# Designing a minibinder for a GTP-dependent dephospho-CoA kinase

The target was the GTP-dependent dephospho-CoA kinase from the TACK group.

Target sequence: MKIEYMLTPRLRTFLKEPFGILITGTPKETMAALKALIETQKPARLVSVGDVVSQNMHEYGLHPQLTVIDHISLRDQAIPKLAAVETTVYVDNPQGTITQEAVEAIKNALESNAHIHIEVNGEEDLLTLIAVLYAPENSLVVYGQPHLGVVVVKASLERKAQVKQFLNEMKASKS

Starting binder: EEEVEEKIKEATSPEALAILFITVLLDYDDFEVIEEFFKAILEKFAKLSDGDSEDDKKLMERMQILMDQFKKQQKLSQ

A model of the two together, with the target as the first chain:
């Protein structure tokens, strides 16, 4: 296991706020809004990060090409493998880090036409940044904001540039 | 831009305008541009909305929350 990036105190504080558009509401309300957004945005890829948002999307008929989960839900461990999942990839990603294997798994998954689950031993939160960086331009990356709703990130050139700045900061602090 | 202005004109429901505002926030990053579109969206929303509709009131509140979040994110990124 090789750690590529480590979260800094500055970015920990910054990333407590949504890194995209926060859609508040019940799962029914947020998934309806998300469905309408997918229909109008027609994203090149749809990515979900986190157990709860991924489960809600599947229950409401929204099927990401890439799902990144860690199974650390305080509820039941059973996230059903839906019929659309073609491959599951396992990576180690300790809390507050982004590992080389997690980066490669996300990059390879986004280059594939298959529906892929990446199951993370550790924490998946920071991997949202990697998904935004490597997703085709104008893809949508969706993650949950606990107790509030879901955050939608468009993988625009501006967001990719912002992520590159974050990763440069995290790389420099590794030493 | 002109495509967003045409979509505002073509909108037939308050729900379509609320979704359009989210697409504006996803597609643009200039506060003055976003504020101008938001004002136009609110103006059309008022024409389409039944003033007594609880659903329309919720949509309006959510659009305002989104605008406030955008302003907050702009401050944090500086």
């Amino acid at each position: 296991m090789k750690i590529e990036y480590m979260l800094t105190p500055r970015l920990r504080t910054f990333l407590k706020e949504p890194f995209g558009i926060l859609i508040t509401g019940t799962p029914k309300e947020t998934m309806a809004a998300l469905k309408a957004l997918i229909e109008t945005q027609k994203p090149a890829r749809l990515v979900s990060v986190g157990d709860v948002v991924s489960q809600n999307m599947h229950e409401y008929g929204l099927h990401p090409q890439l799902t990144v989960i860690d199974h650390i839900s305080l509820r039941d461990q059973a996230i059903p493998k839906l019929a659309a999942v073609e491959t599951t990839v396992y990576v180690d990603n300790p809390q507050g880090t982004i590992t080389q294997e997690a980066v490669e798994a996300i990059k390879n998954a986004l280059e594939s036409n298959a529906h892929i689950h990446i199951e993370v031993n550790g924490e998946e939160d920071l991997l949202t940044l990697i998904a935004v960086l490597y997703a085709p331009e104008n893809s949508l990356v969706v993650y949950g904001q606990p107790h509030l709703g879901v955050v939608v990130v468009k993988a625009s050139l501006e967001r990719k540039a912002q992520v590159k700045q974050f990763l440069n900061e995290m790389k420099a602090s590794k030493s | 831009e002109e495509e967003v202005e045409e979509k505002i004109k073509e909108a037939t429901s308050p729900e379509a305008l609320a979704i359009l505002f989210i697409t504006v926030l996803l597609d643009y990053d200039d506060f003055e541009v976003i504020e101008e579109f938001f004002k136009a969206i609110l103006e059309k929303f008022a024409k389409l909305s039944d003033g007594d509709s609880e659903d329309d009131k919720k949509l309006m509140e959510r659009m305002q929350i989104l605008m406030d979040q955008f302003k907050k994110q702009q401050k944090l990124s500086q």

Every structure and binding outcome here was predicted by computation, and none was measured in an experiment.

## 1. Ile22→Met/Leu26→Tyr

We begin in the binder's second helix, where this variant ranked far worse than the starting design. Ile22 had rested against target Ile23 and Leu37, and Leu26 against target Ile21, Gln41, Val152 and Lys154. The new side chains may have fitted that largely hydrophobic surface poorly, but no reliable pose emerged to check.

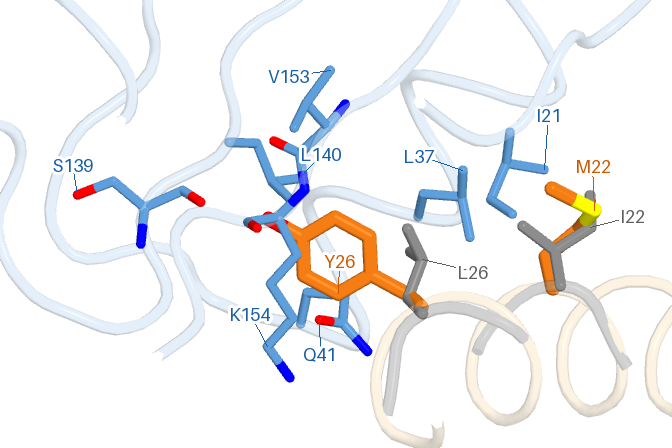
Ile22→Met/Leu26→Tyr on the earlier pose near target Ile21, Leu37 and Lys154, with old side chains gray, new ones orange and target residues blue. Each close-up shows one of several predicted models, with close polar atoms joined by dashes; only those that persist from model to model count as bonds in the text.

## 2. Glu15→Phe/Ala18→Leu/Lys72→Arg

This variant scored above the start and became the incumbent, the design to beat. Glu15 had made no lasting contact, whereas phenylalanine covered target Ala33 and Ala36. Alanines leave room on a helix face for a broad ring, a plausible source of the gain. Leu18 found no steady partner, and Arg72, in the fourth helix, preserved the salt bridge to target Glu17.

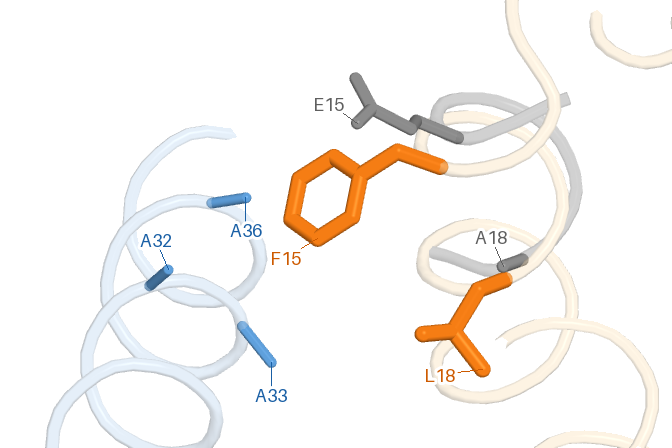
Glu15→Phe/Ala18→Leu beside target Ala32, Ala33 and Ala36.

## 3. Leu25→Lys/Leu66→Ile/Arg72→Gln

Predicted affinity decreased. Lys25 still touched target Ile21, and Ile66 met it more closely than leucine had. Neutral Gln72, however, gave up the salt bridge to target Glu17. That loss may have mattered, as might placing a charged lysine beside a hydrophobic residue.

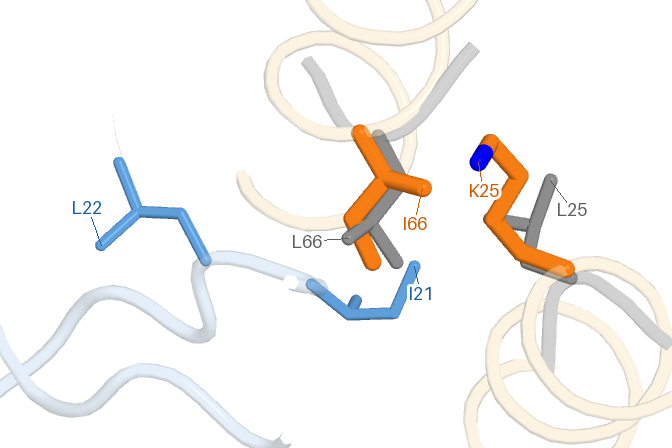
Leu25→Lys/Leu66→Ile near target Ile21 and Leu22.

## 4. Phe15→Val/Arg72→Lys

The variant ranked worse than the incumbent. Lysine maintained the salt bridge to target Glu17, but the short valine lost hold of target Ala33 and Ala36. This pointed to the ring at binder position 15 as useful, although the two changes were not separated.

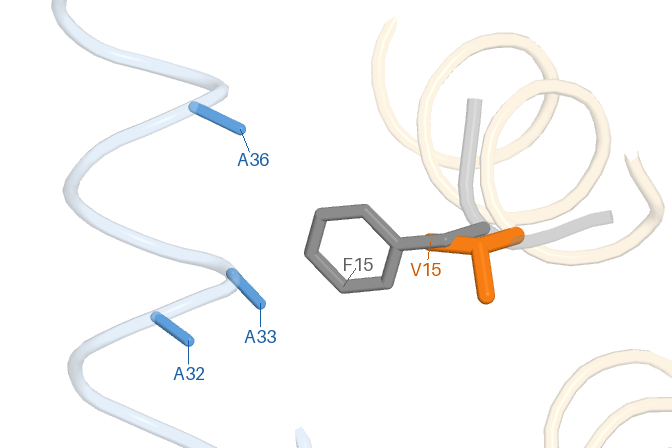
Phe15→Val opposite target Ala32, Ala33 and Ala36.

## 5. Leu25→Ala/Lys58→Met/Gln69→Glu

This combination scored below the incumbent. Ala25 still reached target Ile21, but in the fourth helix Met58 surrendered a salt bridge to target Glu29. Glu69 lost glutamine's hydrogen bond to the backbone of target Leu22 and brought a negative charge near target Glu17. Both probably made the binder a poorer match for these acidic residues.

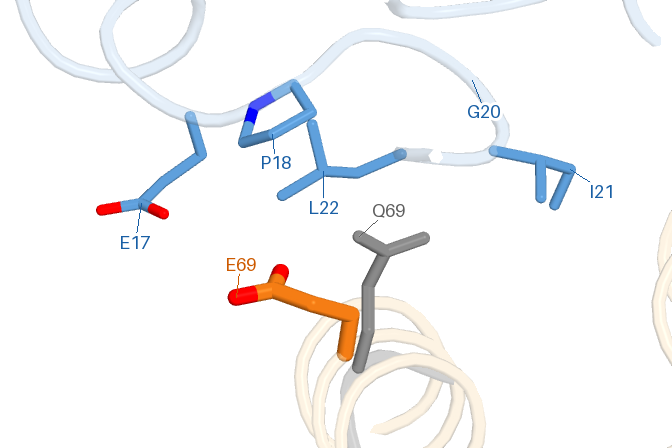
Gln69→Glu near target Glu17, Gly20 and Leu22.

## 6. Leu26→Gln/Lys58→Arg

Predicted affinity increased, and this variant became the incumbent. Gln26 traded leucine's hydrophobic contacts for a hydrogen bond to target Gln41, while staying against target Lys154. Arg58 kept the salt bridge to target Glu29. Elsewhere, binder Thr23 also bonded to Gln41, and binder Phe15 extended to target Ala32. Polar pairing around Gln41 may explain the gain, though arginine could have contributed.

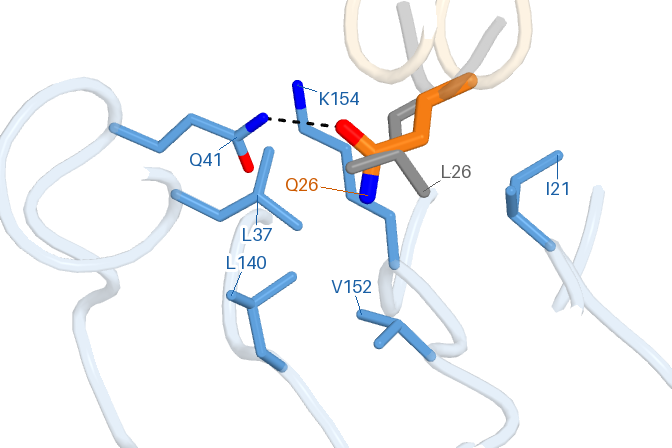
Leu26→Gln among target Ile21, Leu37, Gln41 and Lys154.

## 7. Phe15→Val/Gln26→Trp/Gln73→Ile

These changes ranked far worse. Notice that Trp26 touched plenty of the target, including Ile21, Leu37, Leu140 and Val152. Yet the hydrogen bonds from binder positions 23 and 26 to target Gln41 vanished, and Val15 again left the target's alanines uncovered. Ile73, like its predecessor, only grazed the surface. The extra bulk apparently could not repay those losses.

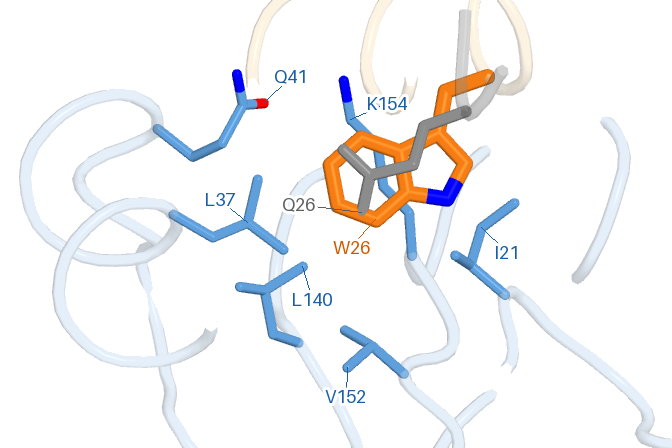
Gln26→Trp among target Ile21, Leu37, Gln41, Leu140 and Val152.

## 8. Arg58→Ile/Arg62→Leu/Gln73→Met

The result scored far below the incumbent, and the complex could not be modelled with confidence. Both arginines had held target Glu29, Arg58 by its charge and Arg62 through its backbone, while Gln73 had been peripheral. Hydrophobic side chains can make neither interaction, which offers a likely explanation.

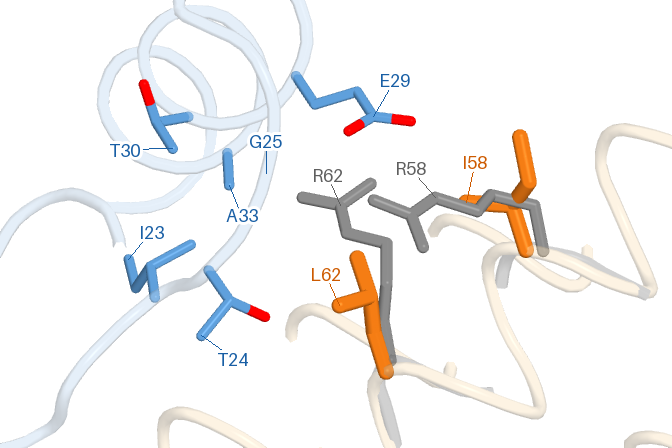
Arg58→Ile/Arg62→Leu laid onto the earlier pose near target Thr24, Glu29 and Thr30.

## 9. Ile19→Leu/Leu66→Ala

Here the predicted affinity decreased. Leu19 met the same target residues as isoleucine, Ala33, Ala36 and Leu37, and position 66 had been marginal already. Binder Phe15 slipped off target Ala32, and binder Arg62 lost its backbone hydrogen bond. A subtle shift may have been responsible, but the contacts gave no clear cause.

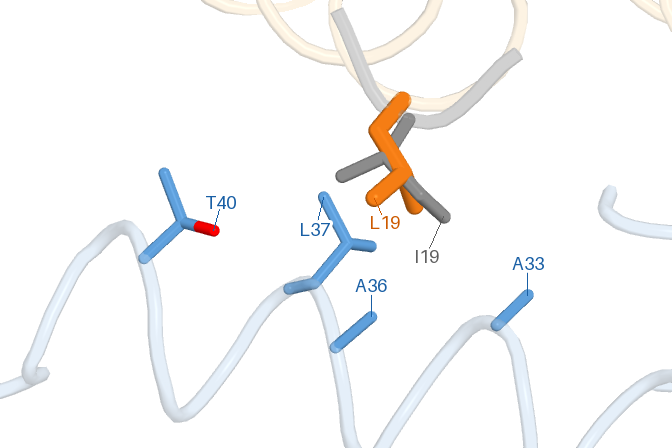
Ile19→Leu against target Ala33, Ala36 and Leu37.

## 10. Asp27→Ser/Arg58→Pro/Gln69→Val

This variant ranked far worse. Ser27 abandoned the salt bridge to target Lys154, Pro58 the one to target Glu29, and Val69 the hydrogen bond to the backbone of target Leu22. Proline also tends to disrupt helices. With so much removed together, no single change could take the blame.

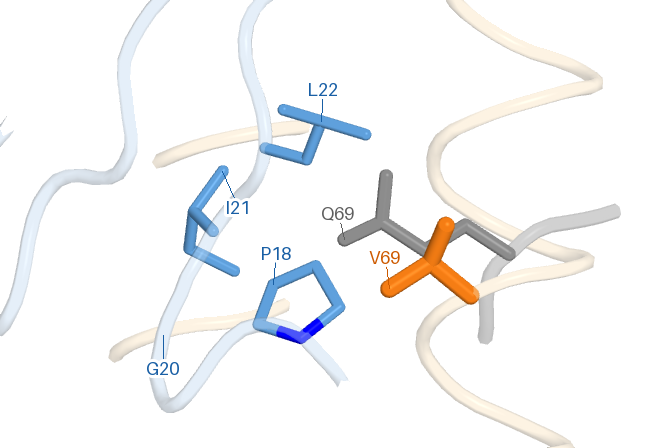
Gln69→Val near target Pro18, Gly20 and Leu22.

## 11. Thr23→His/Gln26→Glu/Gln69→Tyr

The variant scored far below the incumbent and yielded no trustworthy pose. Thr23 and Gln26 had been hydrogen bonded to target Gln41, and Gln69 to the backbone of target Leu22. Larger rings and a new charge may have upset those pairings, even though glutamate might seem a natural partner for nearby target Lys154.

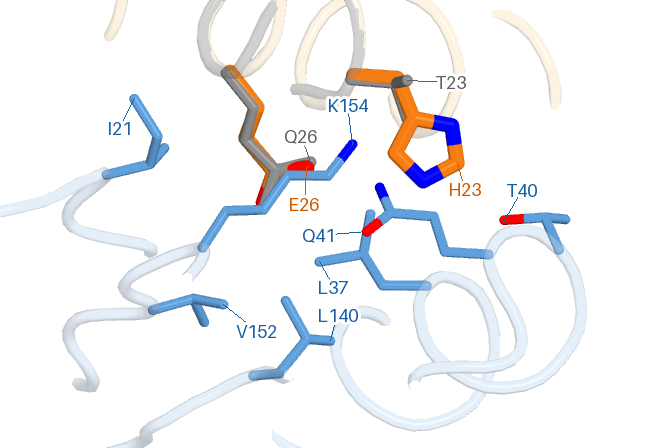
Thr23→His/Gln26→Glu laid onto the earlier pose near target Gln41 and Lys154.

## 12. Ile19→Val/Gln69→Asn/Gln73→Met

The ranking was essentially unchanged, so the incumbent stayed. Val19 kept target Ala36 and Leu37 but released Ala33. The shorter Asn69 lost the bond to target Leu22, while Met73 settled against target Glu17 and binder Arg62 bonded to the backbone of target Thr24. Either the losses were minor or the new contacts offset them.

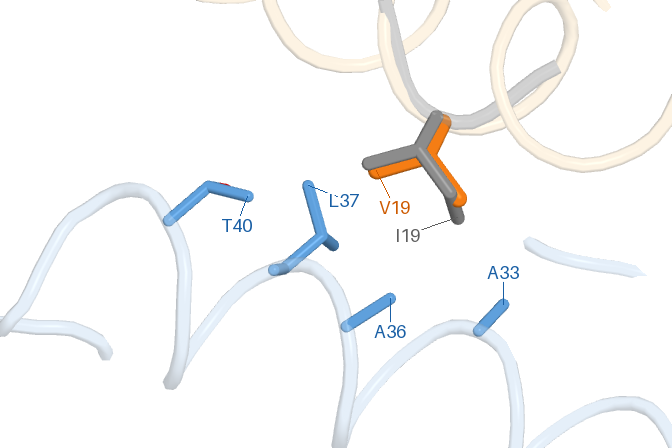
Ile19→Val beside target Ala33, Ala36 and Leu37.

## 13. Ile19→Val/Thr23→Ala

This pair scored about level with the incumbent, which was retained. Valine again released target Ala33, and Ala23 could not hydrogen bond to target Gln41. The threonine's bond therefore looked dispensable, perhaps because binder Gln26 still served that residue.

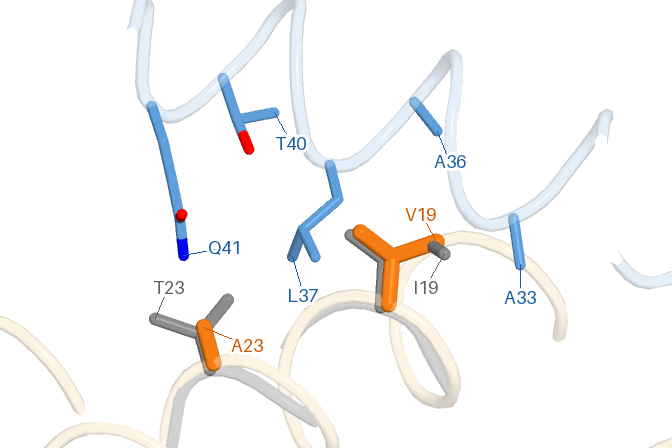
Ile19→Val/Thr23→Ala near target Ala36, Leu37 and Gln41.

## 14. Ile22→Trp/Arg58→Phe

Predicted affinity decreased sharply, and no dependable pose was found. Tryptophan may have been too large for isoleucine's place against target Ile23 and Leu37, and phenylalanine could not replace arginine's salt bridge to target Glu29. Either might have sufficed.

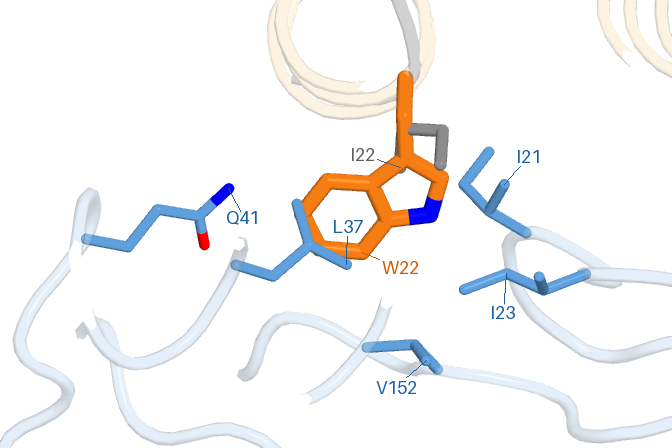
Ile22→Trp laid onto the earlier pose near target Ile21, Ile23 and Leu37.

## 15. Ile65→Asp/Ser77→Tyr

The variant ranked about the same and was not adopted. Position 65 only brushed target Thr24 with either side chain. Near the binder's end, Ser77 had lacked a steady partner, and tyrosine merely skimmed a patch including target Phe14, Phe19 and Phe166. Such glancing contacts seemed to count for little.

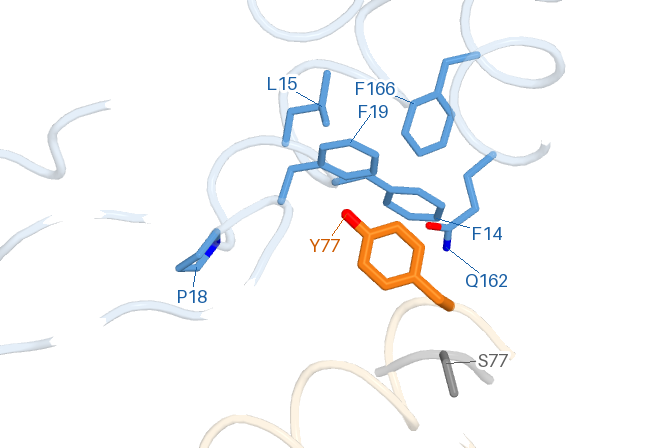
Ile65→Asp/Ser77→Tyr, showing position 77 near target Phe14, Pro18, Phe19 and Phe166.

## What the target wants from a binder

The best design was variant 6, carrying Glu15→Phe/Ala18→Leu/Leu26→Gln/Lys58→Arg/Lys72→Arg. It ranked far better than the start, with a confidently predicted interface.

Final binder: EEEVEEKIKEATSPFALLILFITVLQDYDDFEVIEEFFKAILEKFAKLSDGDSEDDKRLMERMQILMDQFKRQQKLSQ

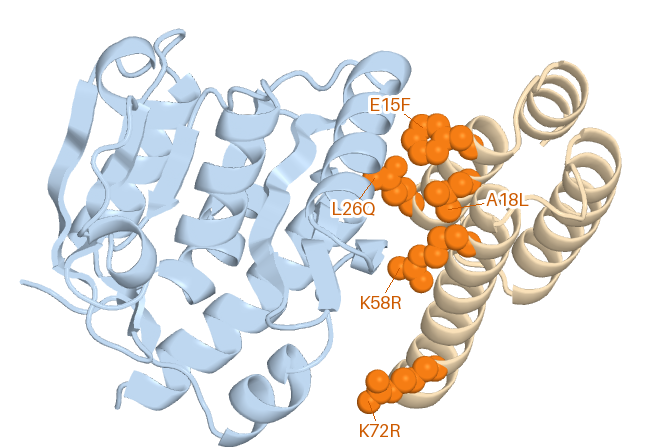
The final complex, with the target pale blue, the binder pale orange and side chains that differ from the start as orange spheres.

Because changes always came in groups, these preferences are inferences. Along the binder's second helix, the predictions favored a broad hydrophobic ring at 15 over target Ala32, Ala33 and Ala36, isoleucine or valine at 19, and isoleucine at 22 against target Ile23 and Leu37. Beside that core, they favored Leu25 against target Ile21, a neutral amide at 26 for target Gln41, and Asp27 opposite target Lys154.

Along the binder's fourth helix, the predictions favored positive side chains: arginines at 58 and 62 for target Glu29, and arginine or perhaps lysine at 72 for target Glu17. Gln69 bonded to the target's backbone, though a variant with asparagine held level. Binder positions 65 and 77 appeared tolerant, and 23 accepted alanine.

The predictions argued against bulky rings at binder positions 22 and 26, a short side chain at 15, and an acid at 69 near target Glu17. They also warned against giving up the positive charge at 58, since every variant that did so ranked worse.